User: My target is the plasmid replication, integration and excision activator from Actinomycetes, possibly just one domain of it: MAIQKGHRFPMEHADAFPRGLMLLGPIGPDMEFERPNVQKADPATGLRQWAGAVSDPDEPKAKRASFVVTFLAEVQPVPSTPELVAGSGIRMIELEGLTAEPRRMGQGEYTYVGYVYRATGIRGDVNSPAPVSKSSSAPRGETVKAGA

The starting design is a 66-residue minibinder: SRREIRRRMRIIRYFLRHHEKGLEEGADYDPDNPDPDPNSPQSQFYRRYKTVRILRRALRELRRQL

Co-folded model of the target and the binder:
Amino acid sequence: MAIQKGHRFPMEHADAFPRGLMLLGPIGPDMEFERPNVQKADPATGLRQWAGAVSDPDEPKAKRASFVVTFLAEVQPVPSTPELVAGSGIRMIELEGLTAEPRRMGQGEYTYVGYVYRATGIRGDVNSPAPVSKSSSAPRGETVKAGA
Amino acid sequence: SRREIRRRMRIIRYFLRHHEKGLEEGADYDPDNPDPDPNSPQSQFYRRYKTVRILRRALRELRRQL
């Protein structure tokens, strides 16, 4: 079987954005163009869409390093990482449930393969605890320092 | 603290230098008007120009706090 167009490839955040990802302002509802009071829903999952403008400094084409991540969640993601400047909404973030969808972008003779990035959340979201680390055997406060 | 402000400035400058180099390549595009197509060269320039403005403002504010 061939991979279908529109397939969303799961990715780890650190693999996609090894130099980090900066949120450039508040994450807000992604509204339908013709009905600006209607929030978009993802047809594949039925979840509401939210949009966050981000910067990736590791993108080799500077013109593609500023883009929008679509968040698929029932509630607006609210990052808990500190703002770099108070009131700005600028924060370093780590995406959860990240997918990349290859998509033909550009127009006419200027087409290329780009990616649509979607995430189900942000690590440490105020409304969601951070995911439990795999096989964490020594939680911060539980580590026994016998002999230490 | 001043150490924390300087750390935040280093992070922002790291991101900013990458985007500033790209502005020279798009000098013929309108910095204030995105194309309806989000993937057009005009829209890419618009977002990059906004990113540079946001990050430059953030640096100025952090410098003011030192």

How does it sit?

Reply: All structures and binding effects here are computational predictions, with no experimental measurements behind them. The binder lays two helices against the target's strands and loops. On helix 1, F15 rests against the target's M22, S55, P57 and M92, while R8 and I12 meet its L84. Helix 2 runs from the target's Y112, past S66 and L24, to I90 and V85. The connecting loop reaches the target's M105.

User: The first candidate combines H18F, R47W and R48K. H18, on helix 1, touches the target's P57 and A62 and hydrogen-bonds to its E59 backbone. On helix 2, R47 bonds to the target's S66 backbone, and R48 meets its A62 and K63. Does this variant hold on more tightly?

Reply: Seemingly not; its predicted grip loosens. F18 keeps only the target's P57. W47 moves to its A53 and V68, while K48 bonds to its A62 backbone and still touches K63. Losing the E59 and S66 bonds may matter, but no change is isolated. The starting design remains the template, the best so far.

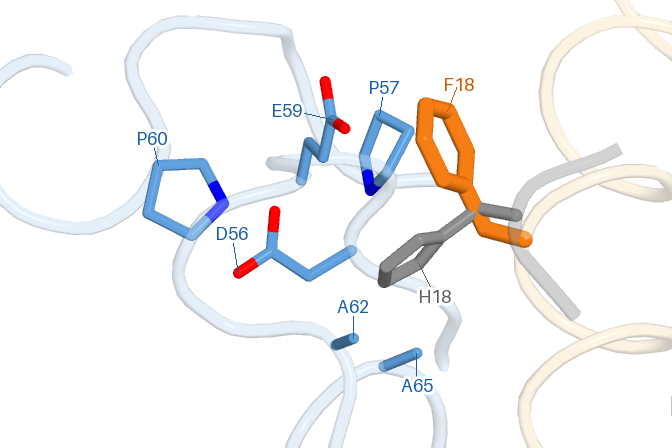
H18F near the target's P57, E59 and A62, with the old side chain gray, the new one orange and target residues blue. The close-ups each come from a single predicted structure, whose polar contacts are dashed; the text goes by what most predictions agree on, which may be fewer bonds.

User: The binder's loop residue N39 touches the target's M105. Is N39D likely to hurt the interaction?

Reply: No, it is predicted to help. D39 keeps that contact and adds a backbone-to-backbone hydrogen bond with the target's G106. A negative charge may also suit the nearby target R103. N39D joins the template.

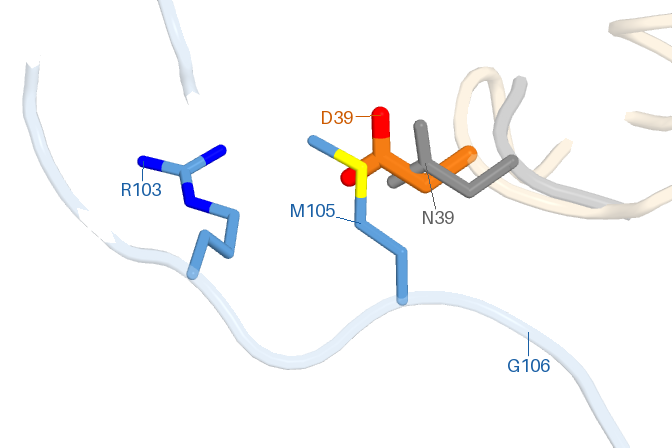
N39D beside the target's R103, M105 and G106.

User: On helix 1, H19 hydrogen-bonds to the target's S55 and S66 and leans on its A65 and S66. Does H19N cost us any binding?

Reply: No, it gains predicted binding. N19 keeps the bonds to both serines, suggesting that a compact amide serves them without the ring's bulk. The binder's D39 also forms a salt bridge with the target's R103, though R47 loses its backbone bond. H19N is carried forward.

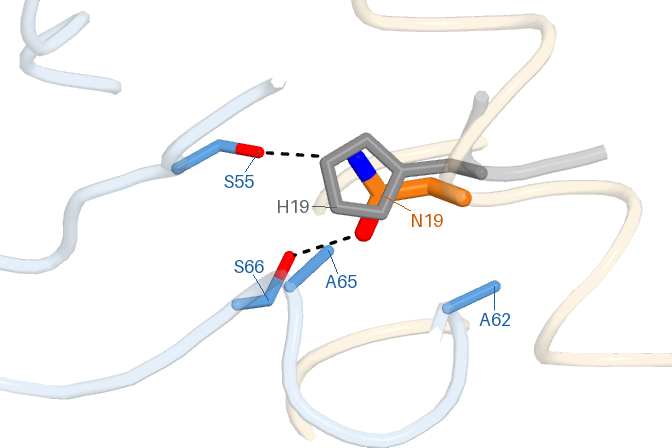
H19N with the target's S55, A65 and S66.

User: Next come Y14R on helix 1, and Q44P and R48K on helix 2. Y14 touches the target's P57, Q44 bonds to its Y112, and R48 contacts its K63, including a backbone bond. Is this a stronger binder than the template?

Reply: No, it is predicted to be weaker. R14 finds no lasting partner, P44 only grazes the target's K63 and R64, and K48 touches K63 without the bond. The binder shifts, losing its loop contacts with the target's F33, R103 and M105. Proline cannot supply glutamine's hydrogen bond and may disturb the helix, but any of the changes could contribute.

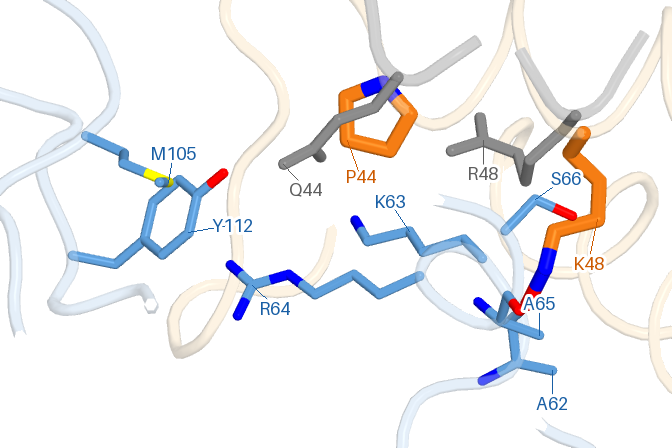
R48K and Q44P near the target's K63, R64 and Y112.

User: R57, on helix 2, has no consistent target contact. Does R57K tighten the hold?

Reply: Seemingly not; the modelled grip stays similar. K57 also stays clear of the target, as suits a like-charged swap away from the interface. The template keeps R57.

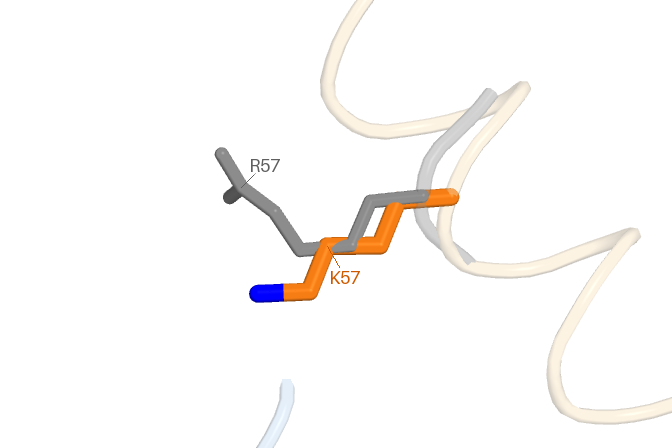
R57K, with no target residue close enough to draw.

User: R17, on helix 1, also lacks a regular partner. Is R17M likely to hurt?

Reply: No, the predicted interaction stays about the same. M17 finds no partner either, so this charge appears dispensable. The template is unchanged.

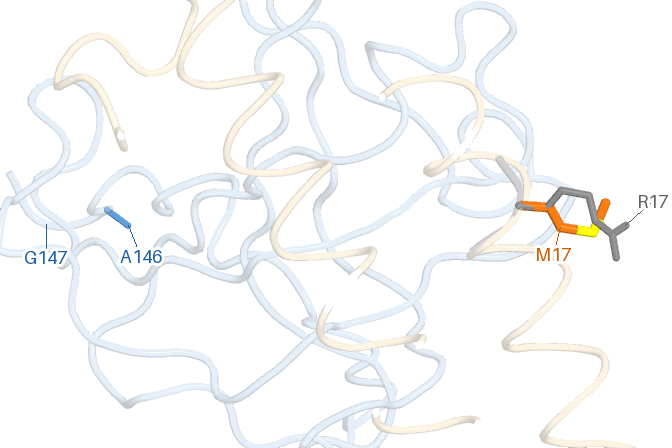
R17M with the target's A146 and G147.

User: Consider R8K on helix 1, with P41Q and L62W on helix 2. R8 lies against the target's L84 and bonds to its E83 and L84 backbone. P41 touches the target's G106 and Q107, and L62 its V85. Do these cost us anything?

Reply: Yes, a great deal of predicted binding is lost. K8 still touches the target's L84 but loses the bonds, and Q41 disengages. W62 reaches the target's L84 and V85, while the binder's E61 leaves V85. Lysine may be unable to match arginine's spread of hydrogen-bond donors, though the other changes could share the blame.

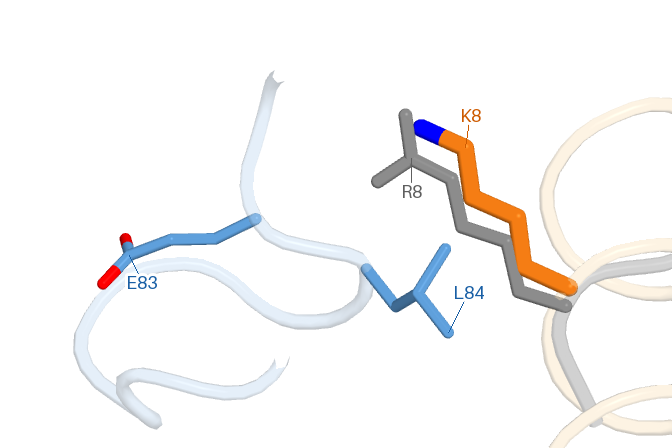
R8K beside the target's E83 and L84.

User: Now Y14W and G22R on helix 1, plus I54L on helix 2. Y14 meets the target's P57, G22 skims its A62 and K63, and I54 touches its I90. Is this stronger than the template?

Reply: No, it is computed to be far weaker. W14 keeps the target's P57, R22 brushes its A62, and L54 touches its L24 and I90. Elsewhere, polar links to the target's E83, R103 and Y112 disappear. The local contacts do not explain so large a drop.

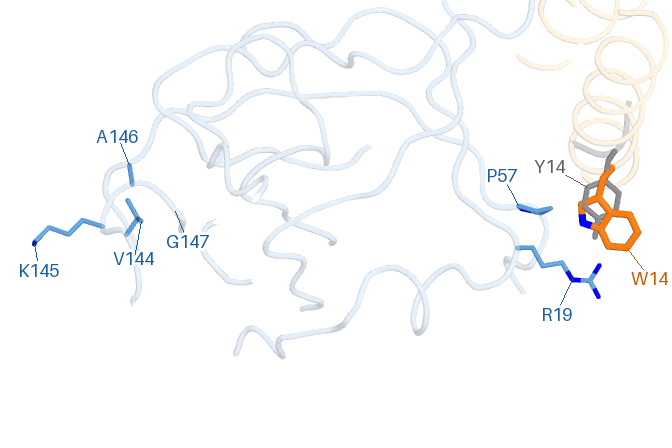
Y14W near the target's R19 and P57.

User: L55, on helix 2, sits against the target's M22 and L24. Does L55N hold on more tightly?

Reply: Seemingly not; the predicted grip loosens sharply. N55 keeps the target's M22 but loses L24, and several more distant contacts rearrange. A polar amide probably pays for shedding water against this hydrophobic strand surface and gets little back. The template keeps leucine.

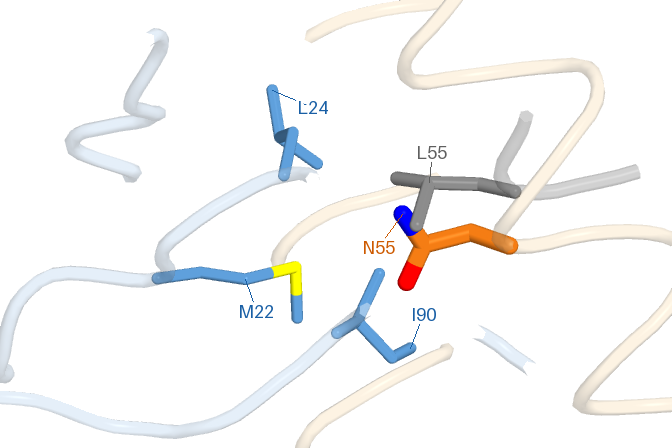
L55N with the target's M22, L24 and I90.

User: On helix 2, R48 touches the target's K63 and bonds to its backbone. Is R48L likely to hurt?

Reply: No, it should actually help, according to the prediction. L48 stays against the target's K63 without the bond. Leucine may suit that lysine's hydrocarbon stem while removing a positive charge near the target's K63 and R64. The binder's R47 regains its bond to the target's S66, and D35 bonds to the target's Q107, although D39 loses its salt bridge. R48L enters the template.

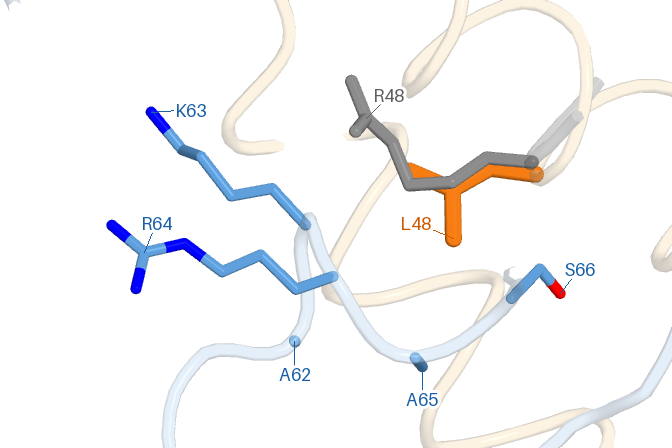
R48L beside the target's K63, R64 and S66.

User: H18, on helix 1, now touches the target's P57, A62 and A65 and bonds to its E59 backbone. Does H18K cost us anything?

Reply: No cost; predicted binding holds. K18 keeps the backbone bond and lies along the target's P57, E59 and A62. Its long stem and amino tip seem to do histidine's job about equally well. The template stays as it is.

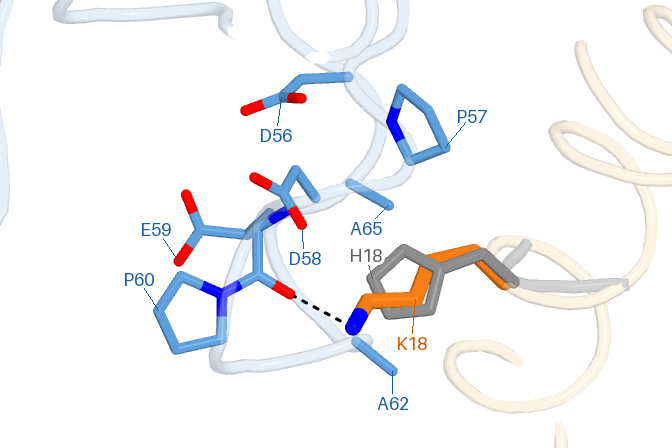
H18K near the target's P57, E59 and A62.

User: Take Y14W and K21S on helix 1, with T51I on helix 2. Y14 touches the target's P57, and K21 its A62. T51 meets the target's L24 and hydrogen-bonds to its S66. Is this stronger than the template?

Reply: No, the prediction is far weaker. W14 contacts the target's R19 and P57, S21 hardly reaches its A62, and I51 keeps its L24 but cannot bond to S66. Losing threonine's hydroxyl is a plausible cause. However, Y14W also appears in an earlier, much weaker candidate, so it remains a suspect too.

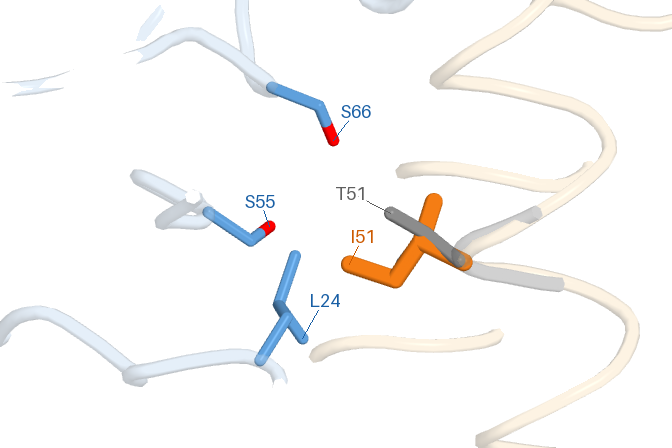
T51I with the target's L24, S55 and S66.

User: P41, near the start of helix 2, touches the target's Q107. Does P41K tighten the hold?

Reply: Seemingly not; the computed grip stays similar. K41 leaves Q107 and just grazes the target's Y110, so proline's contact looks nonessential. The change is not kept.

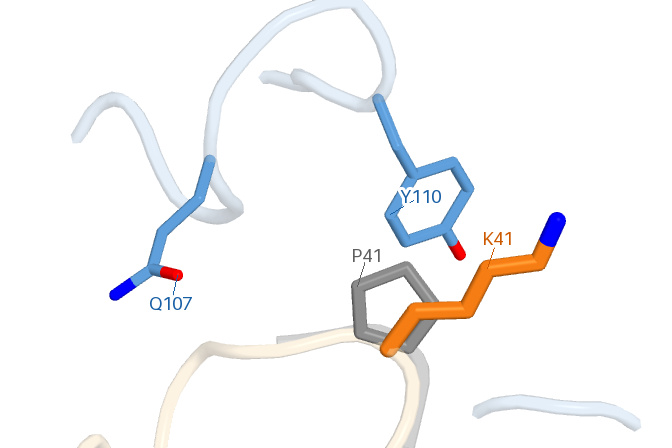
P41K near the target's Q107 and Y110.

User: The binder's loop residue D37 only brushes the target's Q107. Is D37S likely to hurt?

Reply: No, the modelled interaction stays much the same. S37 has no persistent target contact, and the old one probably contributes little. The template retains D37.

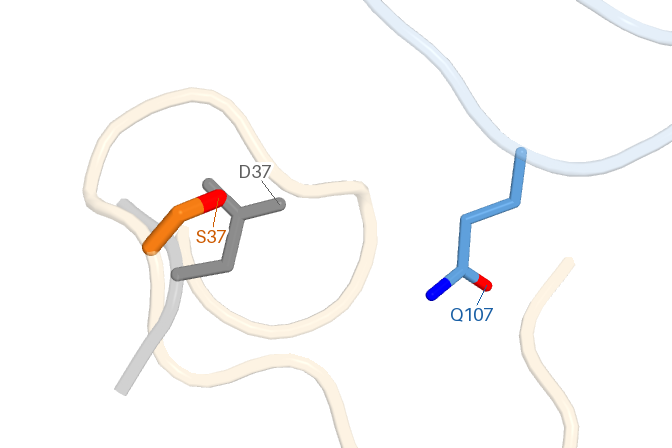
D37S beside the target's Q107.

User: Back to the binder's H18, which contacts the target's P57, A62 and A65 and bonds to its E59 backbone. Does H18I cost us binding?

Reply: No, binding is predicted to hold. I18 touches the same target residues without the hydrogen bond. Nonpolar contact apparently can substitute here, which also weakens the case for blaming that lost bond in the H18F combination. The template is unchanged.

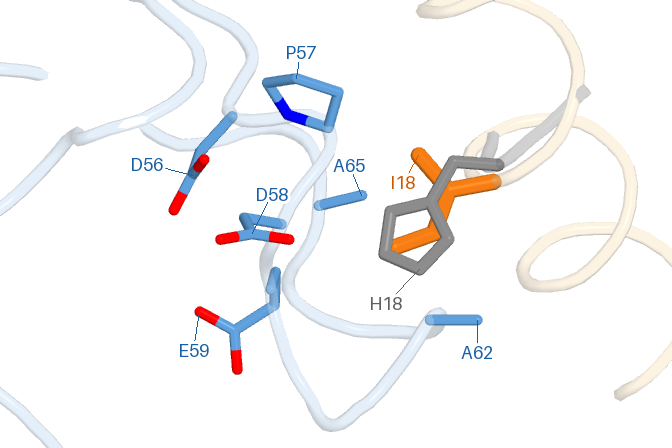
H18I with the target's P57, E59, A62 and A65.

User: Now H18K comes with the loop changes G26M and D32E. H18 has those same contacts around the target's P57 and E59, while G26 and D32 have no regular partners. Is this stronger than the template?

Reply: Yes, it is predicted to be stronger. K18 keeps the target's P57, A62 and E59 backbone bond. M26 gains contact with the target's K63, and E32 stays unengaged. Since H18K alone makes little difference, the loop changes probably matter. Methionine against the lysine stem is a plausible reason, but G26M is not isolated. All three are carried forward.

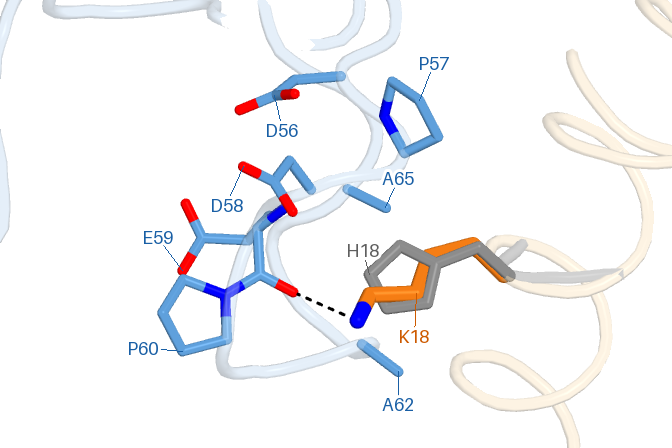
H18K near the target's P57, E59 and A62.

User: F15, on helix 1, rests against the target's M22, S55, P57 and M92. Does F15L hold on more tightly?

Reply: Seemingly not; the predicted grip stays similar. L15 loses the target's M92 but keeps the rest, suggesting that hydrophobic bulk matters more here than an aromatic ring. The template keeps F15.

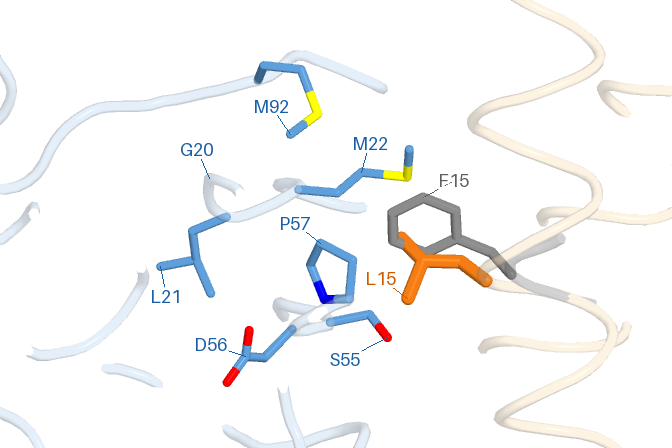
F15L with the target's M22, S55, P57 and M92.

User: Which design comes out best overall?

Reply: The one carrying H18K, H19N, G26M, D32E, N39D and R48L. It is predicted to bind far better than the start, with a confidently modelled interface: SRREIRRRMRIIRYFLRKNEKGLEEMADYDPENPDPDPDSPQSQFYRLYKTVRILRRALRELRRQL

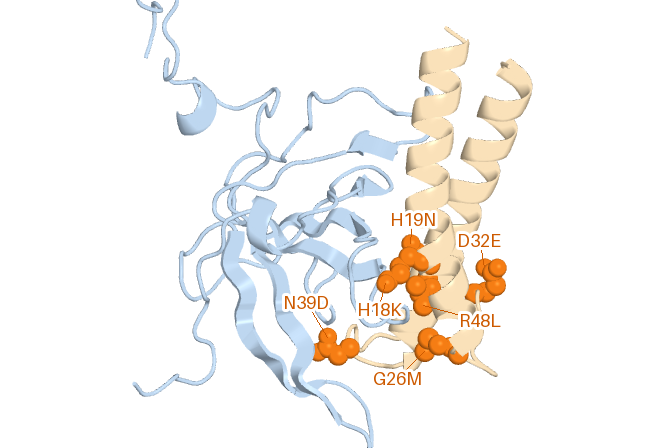
The final complex, with the target pale blue, the binder pale orange and side chains that differ from the start as orange spheres.

User: So what does this target want from a binder?

Reply: The predictions favor hydrophobic side chains over its exposed strands: leucine at binder position 55 by the target's M22 and L24, and phenylalanine or leucine at 15 by its M22 and P57. The binder's I12, I54 and L62 extend that cover to the target's L84, I90 and V85.

They also favor a compact hydrogen-bonding residue at 19 for the target's S55 and S66, aspartate at 39 near its R103, and leucine at 48 against its K63, possibly helped by methionine at 26. Binder position 18 accepts histidine, lysine or isoleucine, and positions 17, 37, 41 and 57 tolerate the single changes tried.

The clearest thing to avoid is a polar residue such as asparagine at binder position 55. More tentatively, since the evidence comes from combined changes, the predictions favor keeping the binder's Y14 and the hydrogen bonds that its R8, Q44, R47 and T51 make to the target.